A leucine on one of the target's helices lies among small and oily side chains, with a lysine as its next neighbor. This patch belongs to a PIN domain-containing protein from Betaproteobacteria, and the binder facing it is a nanobody.

Target sequence: MRIFLDANVLFSAAKSDGAVRQLLGLLAQSGCASCVDAYVVEEARRNLAAKFPASIPYLNELLTTVEVIPTRAQPAGQATYGLPEKDRPVMAAAIAGHCDILVTGDKAHFAPLYGKRIEGVEILSPAMLGLKVLTRRS

Starting nanobody: QVQLQESGGGLVQAGGSLRLSCVASGRSISTDAMVWFRQAPGKERKFVAAILLDATEYAESVKGRFTISRDNAKNTVHLQMNSLKPEDTAVYYCHSYDLRLFRSYWGKGTQVTVSS

The two are predicted to dock like this:
């Protein structure tokens, strides 16, 4: 199962030993492949440098365990999925990278999409993803 | 010592309701994945419902009839079971999964019997 990690997921996992970091450990134990692109990495790095610079080494270590896929610009005239411009490249990369899941904690912009499948990609919150993985393992 | 204790099972007529509770002691379950499973006689244990933080998941056979909830102040998870059917008859087990340590804890189970 291929899972695209939004920048806020990378940020939360790098920032502290909390629920999101624990989720990434669960994904690895369950044989899931985590994917990112340069766009989400740079957003996460920028935000960590501003607020939690001591976490940058953890982000760098985390990135050694994930697949980096090409960044995709969204073509003019394509569906916006109800997303602001800054989030559209995230959706486009997950689709083009043939990810099964896009995981994001951005409730403000992605909550209407949680549980929906867009062009083969299911959009989940971190908690929803954790439950999906745990209930599949039984 | 971590313990999970289920309660609220019993005998009920089809179409009736029951509310199961699972009280945890020995650790906080506020960040655990909490799951209800059920096992009918001679059958494999099956997933019923799960809750992690604000996310819930249900088996297709119980969607719209069962509701899982958590009361972190009481260290308790509940399963509200409405519109019960004879095929819901099983022993119901509470399960706690510690995401930090990758450890599972199980309750002893509570019997639910739905008569037609």
């Amino acid at each position: 199962m291929r899972i695209f990690l939004d920048a806020n997921v990378l940020f939360s996992a790098a920032k502290s030993d909390g629920a999101v970091r624990q989720l990434l450990g669960l994904l690895a134990q369950s044989g899931c492949a985590s994917c990112v692109d340069a766009y989400v990495v740079e957003e996460a790095r920028r935000n960590l440098a501003a607020k939690f610079p001591a976490s940058i080494p953890y982000l760098n270590e985390l990135l050694t365990t994930v697949e980096v896929i090409p960044t995709r610009a969204q073509p003019a005239g394509q569906a916006t999925y109800g997303l602001p411009e800054k989030d559209r490249p995230v959706m486009a990369a997950a689709i083009a990278g043939h990810c099964d899941i896009l995981v994001t904690g951005d409730k403000a912009h992605f909550a209407p999409l949680y549980g929906k499948r867009i062009e083969g990609v299911e959009i989940l919150s971190p908690a929803m993803l954790g439950l999906k993985v745990l209930t599949r393992r039984s | 010592q971590v313990q999970l204790q289920e309660s609220g099972g019993g005998l009920v007529q089809a179409g009736g309701s029951l509310r199961l509770s699972c009280v945890a002691s020995g650790r906080s379950i506020s960040t655990d994945a909490m799951v209800w499973f059920r096992q009918a006689p001679g059958k494999e244990r099956k997933f019923v419902a799960a809750i992690l933080l604000d996310a819930t998941e249900y088996a297709e056979s119980v969607k719209g009839r069962f509701t899982i909830s958590r009361d972190n102040a009481k260290n308790t998870v509940h399963l509200q079971m409405n519109s019960l059917k004879p095929e819901d008859t099983a022993v119901y087990y509470c399960h706690s999964y510690d995401l930090r340590l990758f450890r599972s804890y199980w309750g002893k189970g509570t019997q639910v019997t739905v008569s037609s």

All structures and binding effects here are predictions from computer-built interfaces, not measurements. Numbering runs sequentially along each chain rather than following an antibody scheme.

That leucine is target Leu131, and the nanobody meets it with CDR2, one of its three variable loops. CDR3 reaches across target Gln22, Leu26 and Leu134. Each design makes one or two swaps in the reference, the best nanobody so far, and replaces it only by doing better.

## Design 1

Q: Might Leu52Asp with Arg100Lys make this nanobody a weaker binder?

A: Yes, far weaker by prediction, with no reliable pose. In the reference, Leu52 in CDR2 rests against target Gly130 and Leu131, while Arg100 in CDR3 forms a salt bridge with target Asp17 and leans on Gln22. Burying aspartate's charge on an oily patch is plausibly costly, but either swap could be responsible.

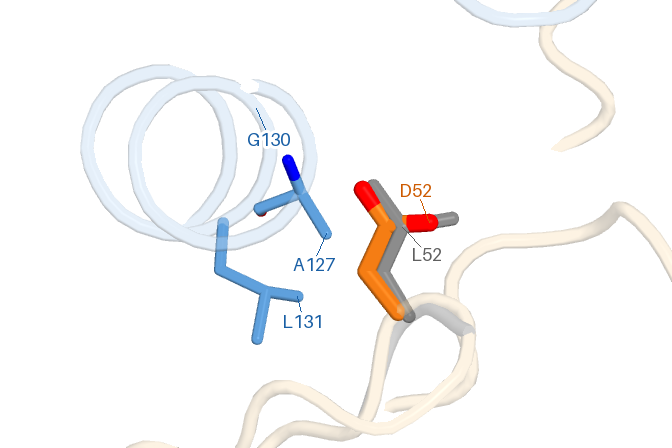
Leu52Asp is laid onto the reference pose near target Ala127, Gly130 and Leu131, with the old side chain gray, the new one orange and target residues blue. Only one of the repeated predictions is pictured each time, with dashes for its possible hydrogen bonds; a bond that most other predictions lack is treated as absent in the text.

## Design 2

Q: How would binding shift if the nanobody took on Leu99Phe?

A: It is predicted to weaken. Leu99 in CDR3 only grazes target Gln22, Leu26 and Leu134. A phenyl ring seems suited to those leucines, yet this variant finds no dependable pose, so contacts cannot explain the loss.

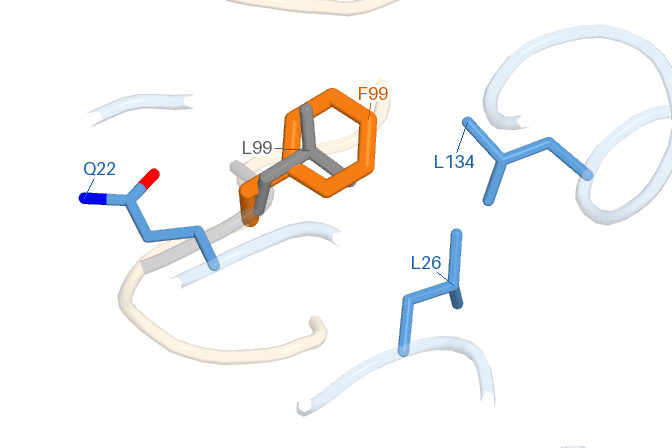
Leu99Phe is shown with target Gln22, Leu26 and Leu134.

## Design 3

Q: Is the variant with Asp54Tyr and Leu99Tyr a weaker or stronger partner?

A: Much weaker, the model suggests, and its placement is uncertain. Asp54 in CDR2 gives up a salt bridge with target Lys107, and the lightly touching Leu99 becomes a larger ring with a polar tip. The two effects cannot be separated here.

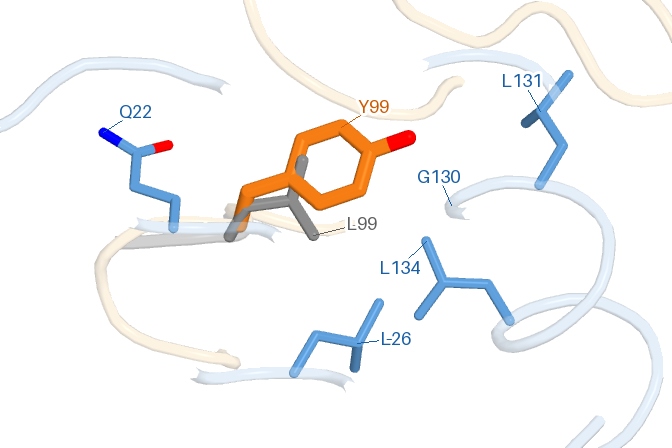
Leu99Tyr is laid onto the reference pose near target Gln22, Leu26, Gly130, Leu131 and Leu134.

## Design 4

Q: Could Asp54Tyr alone weaken binding?

A: Yes, the prediction is weaker binding, again without a trustworthy pose. Tyrosine has no negative charge to offer target Lys107, so the lost salt bridge is a likely cause. The drop is smaller than in design 3, suggesting that Leu99Tyr adds a cost of its own there.

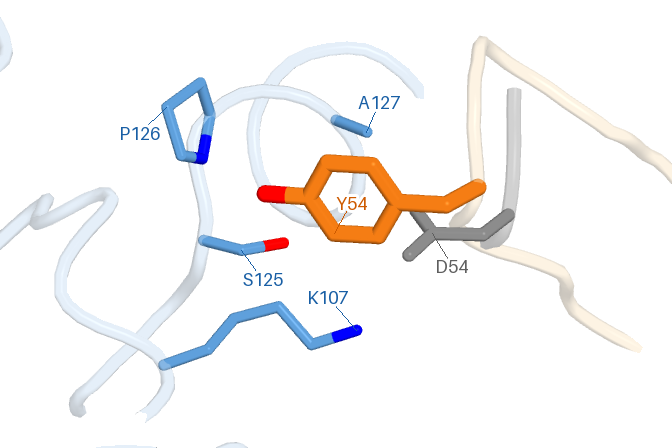
Asp54Tyr is shown with target Lys107, Ser125, Pro126 and Ala127.

## Design 5

Q: What would Tyr97Phe do to binding?

A: It is expected to weaken it. Tyr97 in CDR3 lies against target Leu134, and the variant has no clear pose. Only a hydroxyl is removed, so that group may matter, although the reference's contacts do not show how.

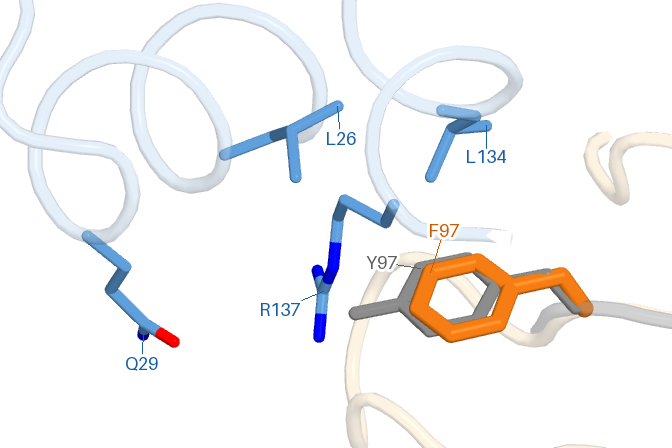
Tyr97Phe is shown with target Leu26, Gln29, Leu134 and Arg137.

## Design 6

Q: Do Glu57Arg and Leu99Phe together make a weaker or stronger partner?

A: Stronger, by prediction, and this becomes the reference. Glu57 in CDR2 only brushes target Leu131, whereas Arg57 lies along Leu131 and Lys132 and hydrogen-bonds to Thr135, despite sharing Lys132's positive charge. Phe99 now presses on target Leu26 and Leu134. The nanobody's Ala50 gains contact with target Leu131, while its Leu52 and Leu53 ease off target Gly130 and Ala127, respectively.

Since Leu99Phe alone loses ground, Glu57Arg appears to make the difference. Whether the arginine needs Phe99 beside it is untested.

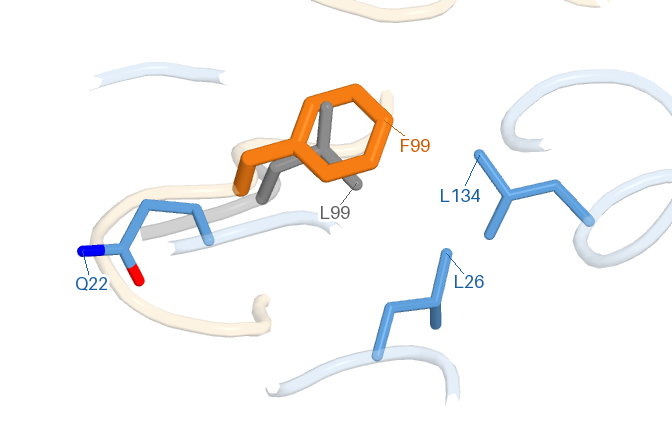
Leu99Phe is shown with target Gln22, Leu26 and Leu134.

## Design 7

Q: Might Arg57Asp make the nanobody a weaker binder?

A: Yes, weaker in the model. A negative charge near target Lys132 sounds attractive, but the short aspartate makes no salt bridge and only skims target Leu131 and Thr135. The arginine's packing and hydrogen bond go, and Leu52's renewed contact with target Gly130 does not compensate. An acidic group may sit poorly beside Leu131.

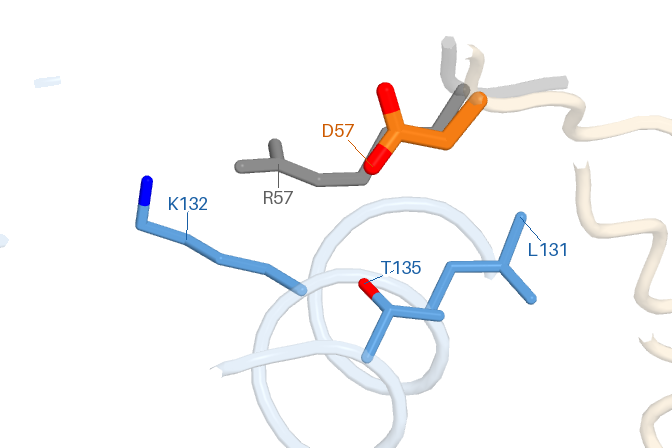
Arg57Asp is shown with target Leu131, Lys132 and Thr135.

## Design 8

Q: How would binding shift with Ala50Ser and Arg100Gln?

A: It is predicted to fall sharply, with no settled pose. Ala50 in CDR2 sits against target Leu131, where a hydroxyl might lack a partner. Arg100 by now only grazes target Gln22, which makes the serine the likelier culprit, though neither swap is tested alone.

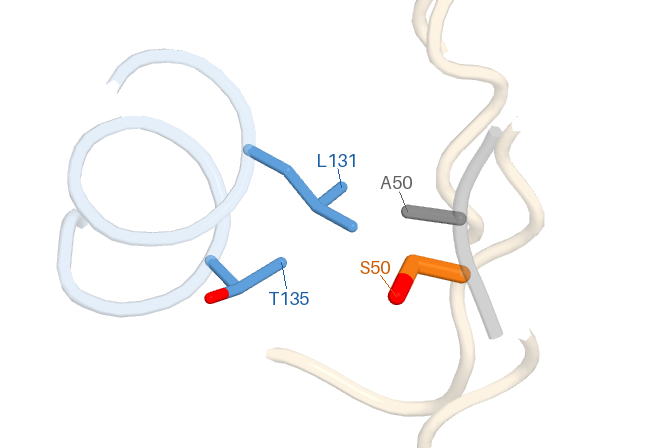
Ala50Ser is shown with target Leu131 and Thr135.

## Design 9

Q: Is the Ile51Pro variant a weaker or stronger partner?

A: Far weaker, the model indicates, and it cannot be placed reliably. Ile51 has only glancing contact with target Leu131, too little to explain the loss. This position usually supports the nanobody's core, so removing isoleucine and constraining the backbone with proline may distort CDR2.

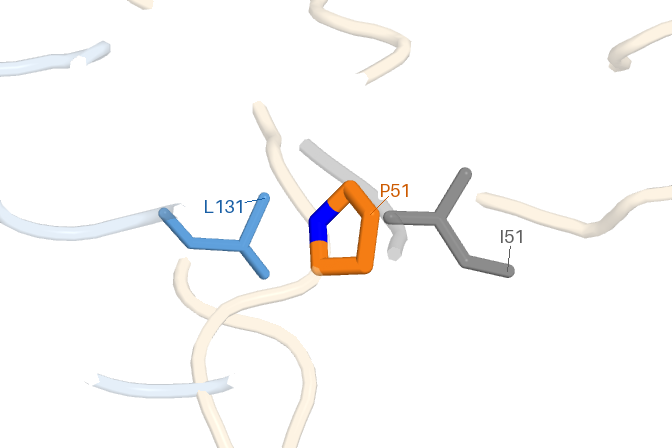
Ile51Pro is laid onto the reference pose near target Leu131.

## Design 10

Q: Could Ser104His weaken binding?

A: No, it is in fact predicted to strengthen it, and the swap joins the reference. Ser104 in CDR3 has no lasting contact with the target, while the longer histidine just reaches target Leu134. So light a touch does not fully explain the gain.

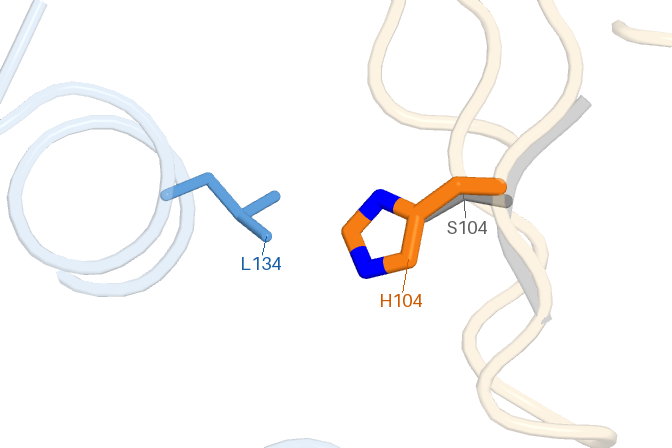
Ser104His is shown with target Leu134.

## Design 11

Q: What would happen to binding with Ala33Val and Arg100Tyr?

A: The model expects a steep decline and offers no firm pose. Ala33 in CDR1 lightly touches target Leu131 and Leu134, and Arg100 does the same with target Gln22. A branched valine could crowd the leucines, or the tyrosine could fit badly, and the pair leaves this open.

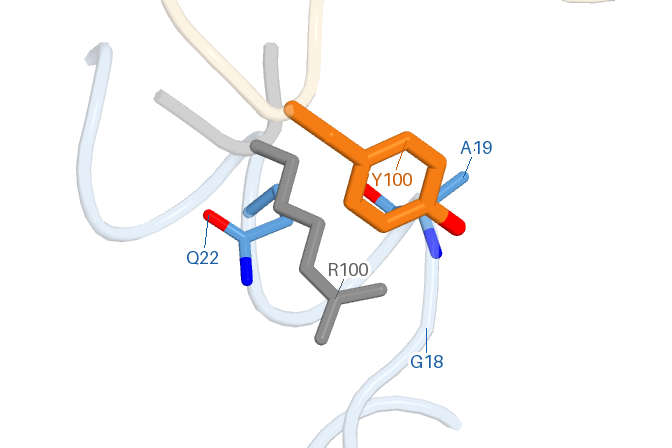
Arg100Tyr is shown with target Gly18, Ala19 and Gln22.

## Design 12

Q: Do Ala50Asn and Leu52Tyr give a weaker or stronger partner?

A: Much weaker, by prediction, with no convincing pose. In the reference, both positions press on target Leu131, and Leu52 also meets Ala127. Each swap brings a polar group to this oily surface, which may be the trouble, but neither can be blamed individually.

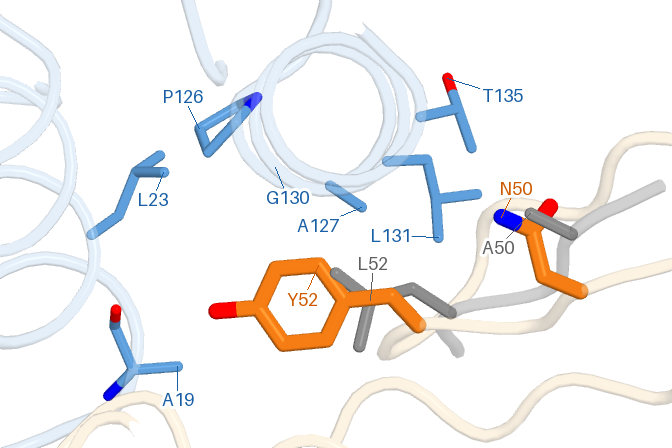
Leu52Tyr and Ala50Asn are shown with target Ala19, Leu23, Pro126, Ala127, Gly130, Leu131 and Thr135.

## Design 13

Q: Might Ile51Ser with Asp54Tyr make a weaker binder?

A: Yes, far weaker as modelled, and the pose is unresolved. Removing Asp54's salt bridge with target Lys107 is already costly in design 4. Ile51 scarcely meets target Leu131, so any added harm from serine would probably come from poorer support of CDR2.

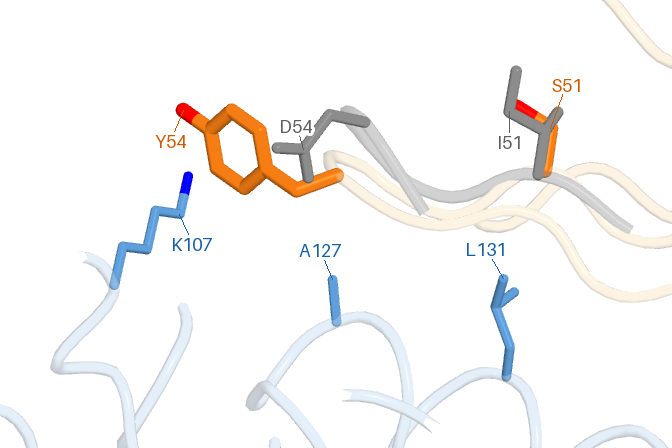
Asp54Tyr and Ile51Ser are laid onto the reference pose near target Lys107, Ala127 and Leu131.

## Design 14

Q: How would binding shift if the nanobody took on Leu52Trp?

A: It is predicted to strengthen greatly, and this becomes the reference. Leu52 covers target Ala127 and Leu131. Tryptophan keeps those contacts and extends to target Ala19, Leu23 and Gly130, while the neighboring Leu53 settles against target Ala19 and Ala127.

Alanine and glycine leave room on a helix surface, and the broad, mostly nonpolar ring seems to fill it. Bulk at position 52 is therefore unlikely to explain design 12, which points instead to tyrosine's hydroxyl or to Asn50.

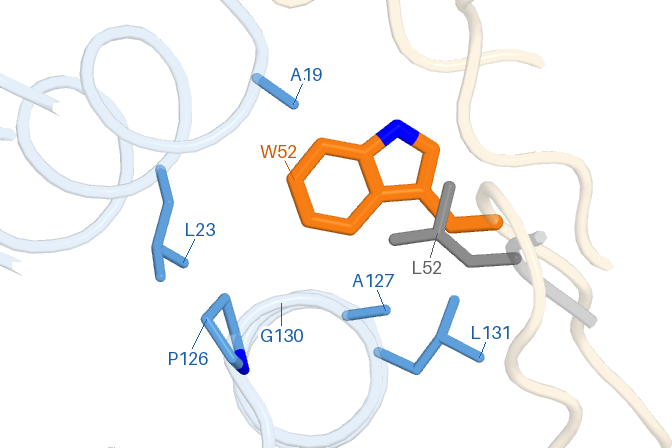
Leu52Trp is shown with target Ala19, Leu23, Pro126, Ala127, Gly130 and Leu131.

## Design 15

Q: Is the Thr56Val variant a weaker or stronger partner?

A: Apparently neither, in the model, so the reference stays. These similarly shaped side chains at position 56 in CDR2 both just brush target Leu131. Trading a hydroxyl for a methyl probably matters little with so little contact.

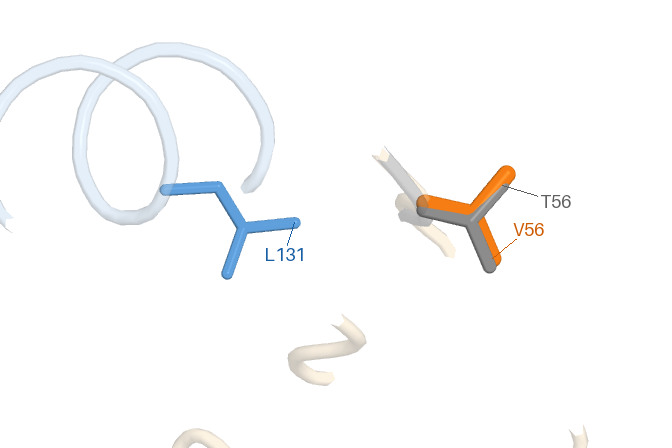
Thr56Val is shown with target Leu131.

## Design 16

Q: Could Arg57Pro with Arg100His weaken binding?

A: No, predicted binding is about equivalent, and neither swap is kept. Pro57 still rests on target Leu131 but loses the hydrogen bond to Thr135 and the contact with Lys132, along with the nearby like charge. His100 skims target Gln22, where Arg100 skims both Asp17 and Gln22.

Unless the swaps offset each other, neither arginine is essential. What arginine and proline share at position 57, unlike the two acids, is packing against target Leu131 without a negative charge.

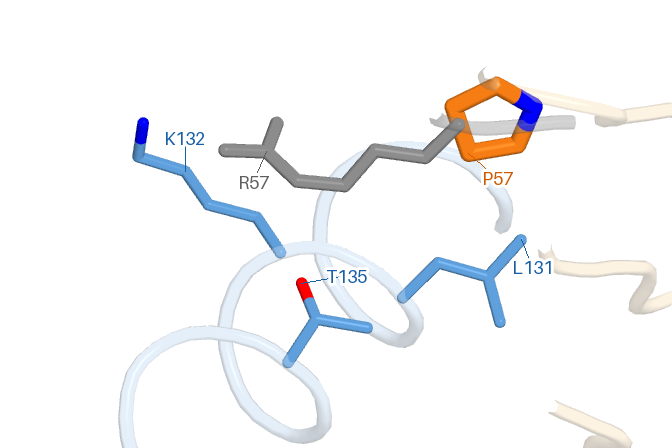
Arg57Pro is shown with target Leu131, Lys132 and Thr135.

## Design 17

Q: What would Val35Thr do to binding?

A: The prediction hardly moves, and valine stays. Val35 in CDR1 sits against target Thr135, whereas threonine touches it only lightly. That contact seems to contribute little, or a side chain of similar shape may be enough.

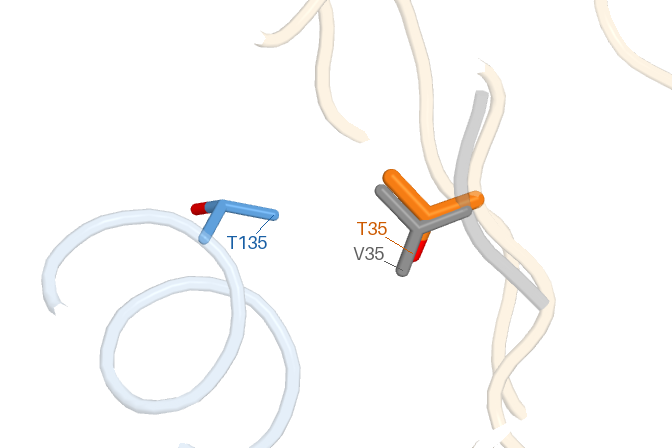
Val35Thr is shown with target Thr135.

## Design 18

Q: Is the variant with Tyr97Arg and Phe102Ile a weaker or stronger partner?

A: Far weaker, by prediction. Tyr97 spans target Leu26 and Leu134, but arginine keeps only Leu134. Phe102, also in CDR3, lies against target Gly25 and Gln29, while isoleucine merely grazes Gln29. The nanobody's Val35 also loses its packing on target Thr135. Flat rings probably cover this surface better, though the blame cannot be divided between the swaps.

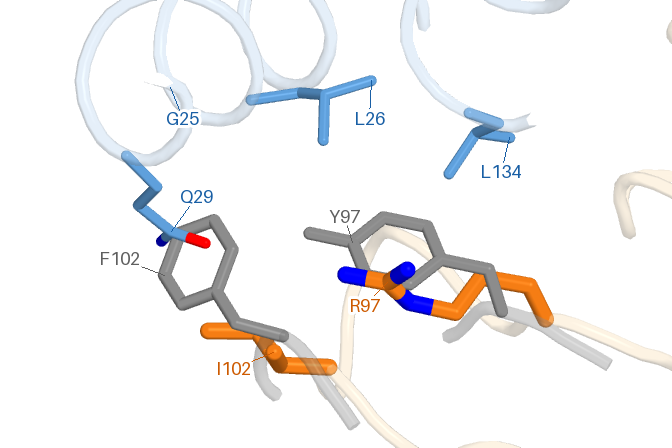
Tyr97Arg and Phe102Ile are shown with target Gly25, Leu26, Gln29 and Leu134.

## The final design

Design 14 is the best overall, carrying Leu52Trp, Glu57Arg, Leu99Phe and Ser104His. It is predicted to bind far better than the start, and its interface is modelled with confidence.

Final nanobody: QVQLQESGGGLVQAGGSLRLSCVASGRSISTDAMVWFRQAPGKERKFVAAIWLDATRYAESVKGRFTISRDNAKNTVHLQMNSLKPEDTAVYYCHSYDFRLFRHYWGKGTQVTVSS

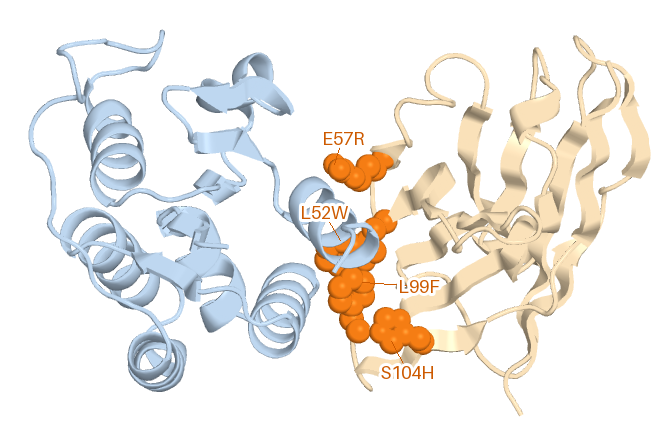
The whole final complex shows the target in pale blue and the nanobody in pale orange, with side chains that differ from the start as orange spheres.

## What this target wants

The predictions favor close nonpolar packing around target Leu131. The clearest gain is tryptophan at nanobody position 52, reaching target Ala19, Leu23, Ala127 and Gly130. Around it, they favor keeping the small Ala50, the supporting Ile51 and the acidic Asp54 opposite target Lys107. Position 57 does best with a side chain that packs on target Leu131, as arginine and proline do.

In CDR3, the favored design uses rings: Tyr97 on target Leu26 and Leu134, Phe99 on Gln22 and Leu26, Phe102 on Gly25 and Gln29, and His104 near Leu134. Phe99 is supported only in combination with Glu57Arg. In the framework, Phe47 meets target Thr135 and Glu44 forms a salt bridge with target Arg137, though neither is varied. Positions 35 and 56 tolerate the conservative swaps tried.

The predictions argue against an acid at 57, proline at 51, tyrosine at 54 and removal of Tyr97's hydroxyl. With less certainty, because the swaps come in pairs, they also discourage polar side chains at 50, aspartate or tyrosine at 52, and giving up the rings at 97 and 102.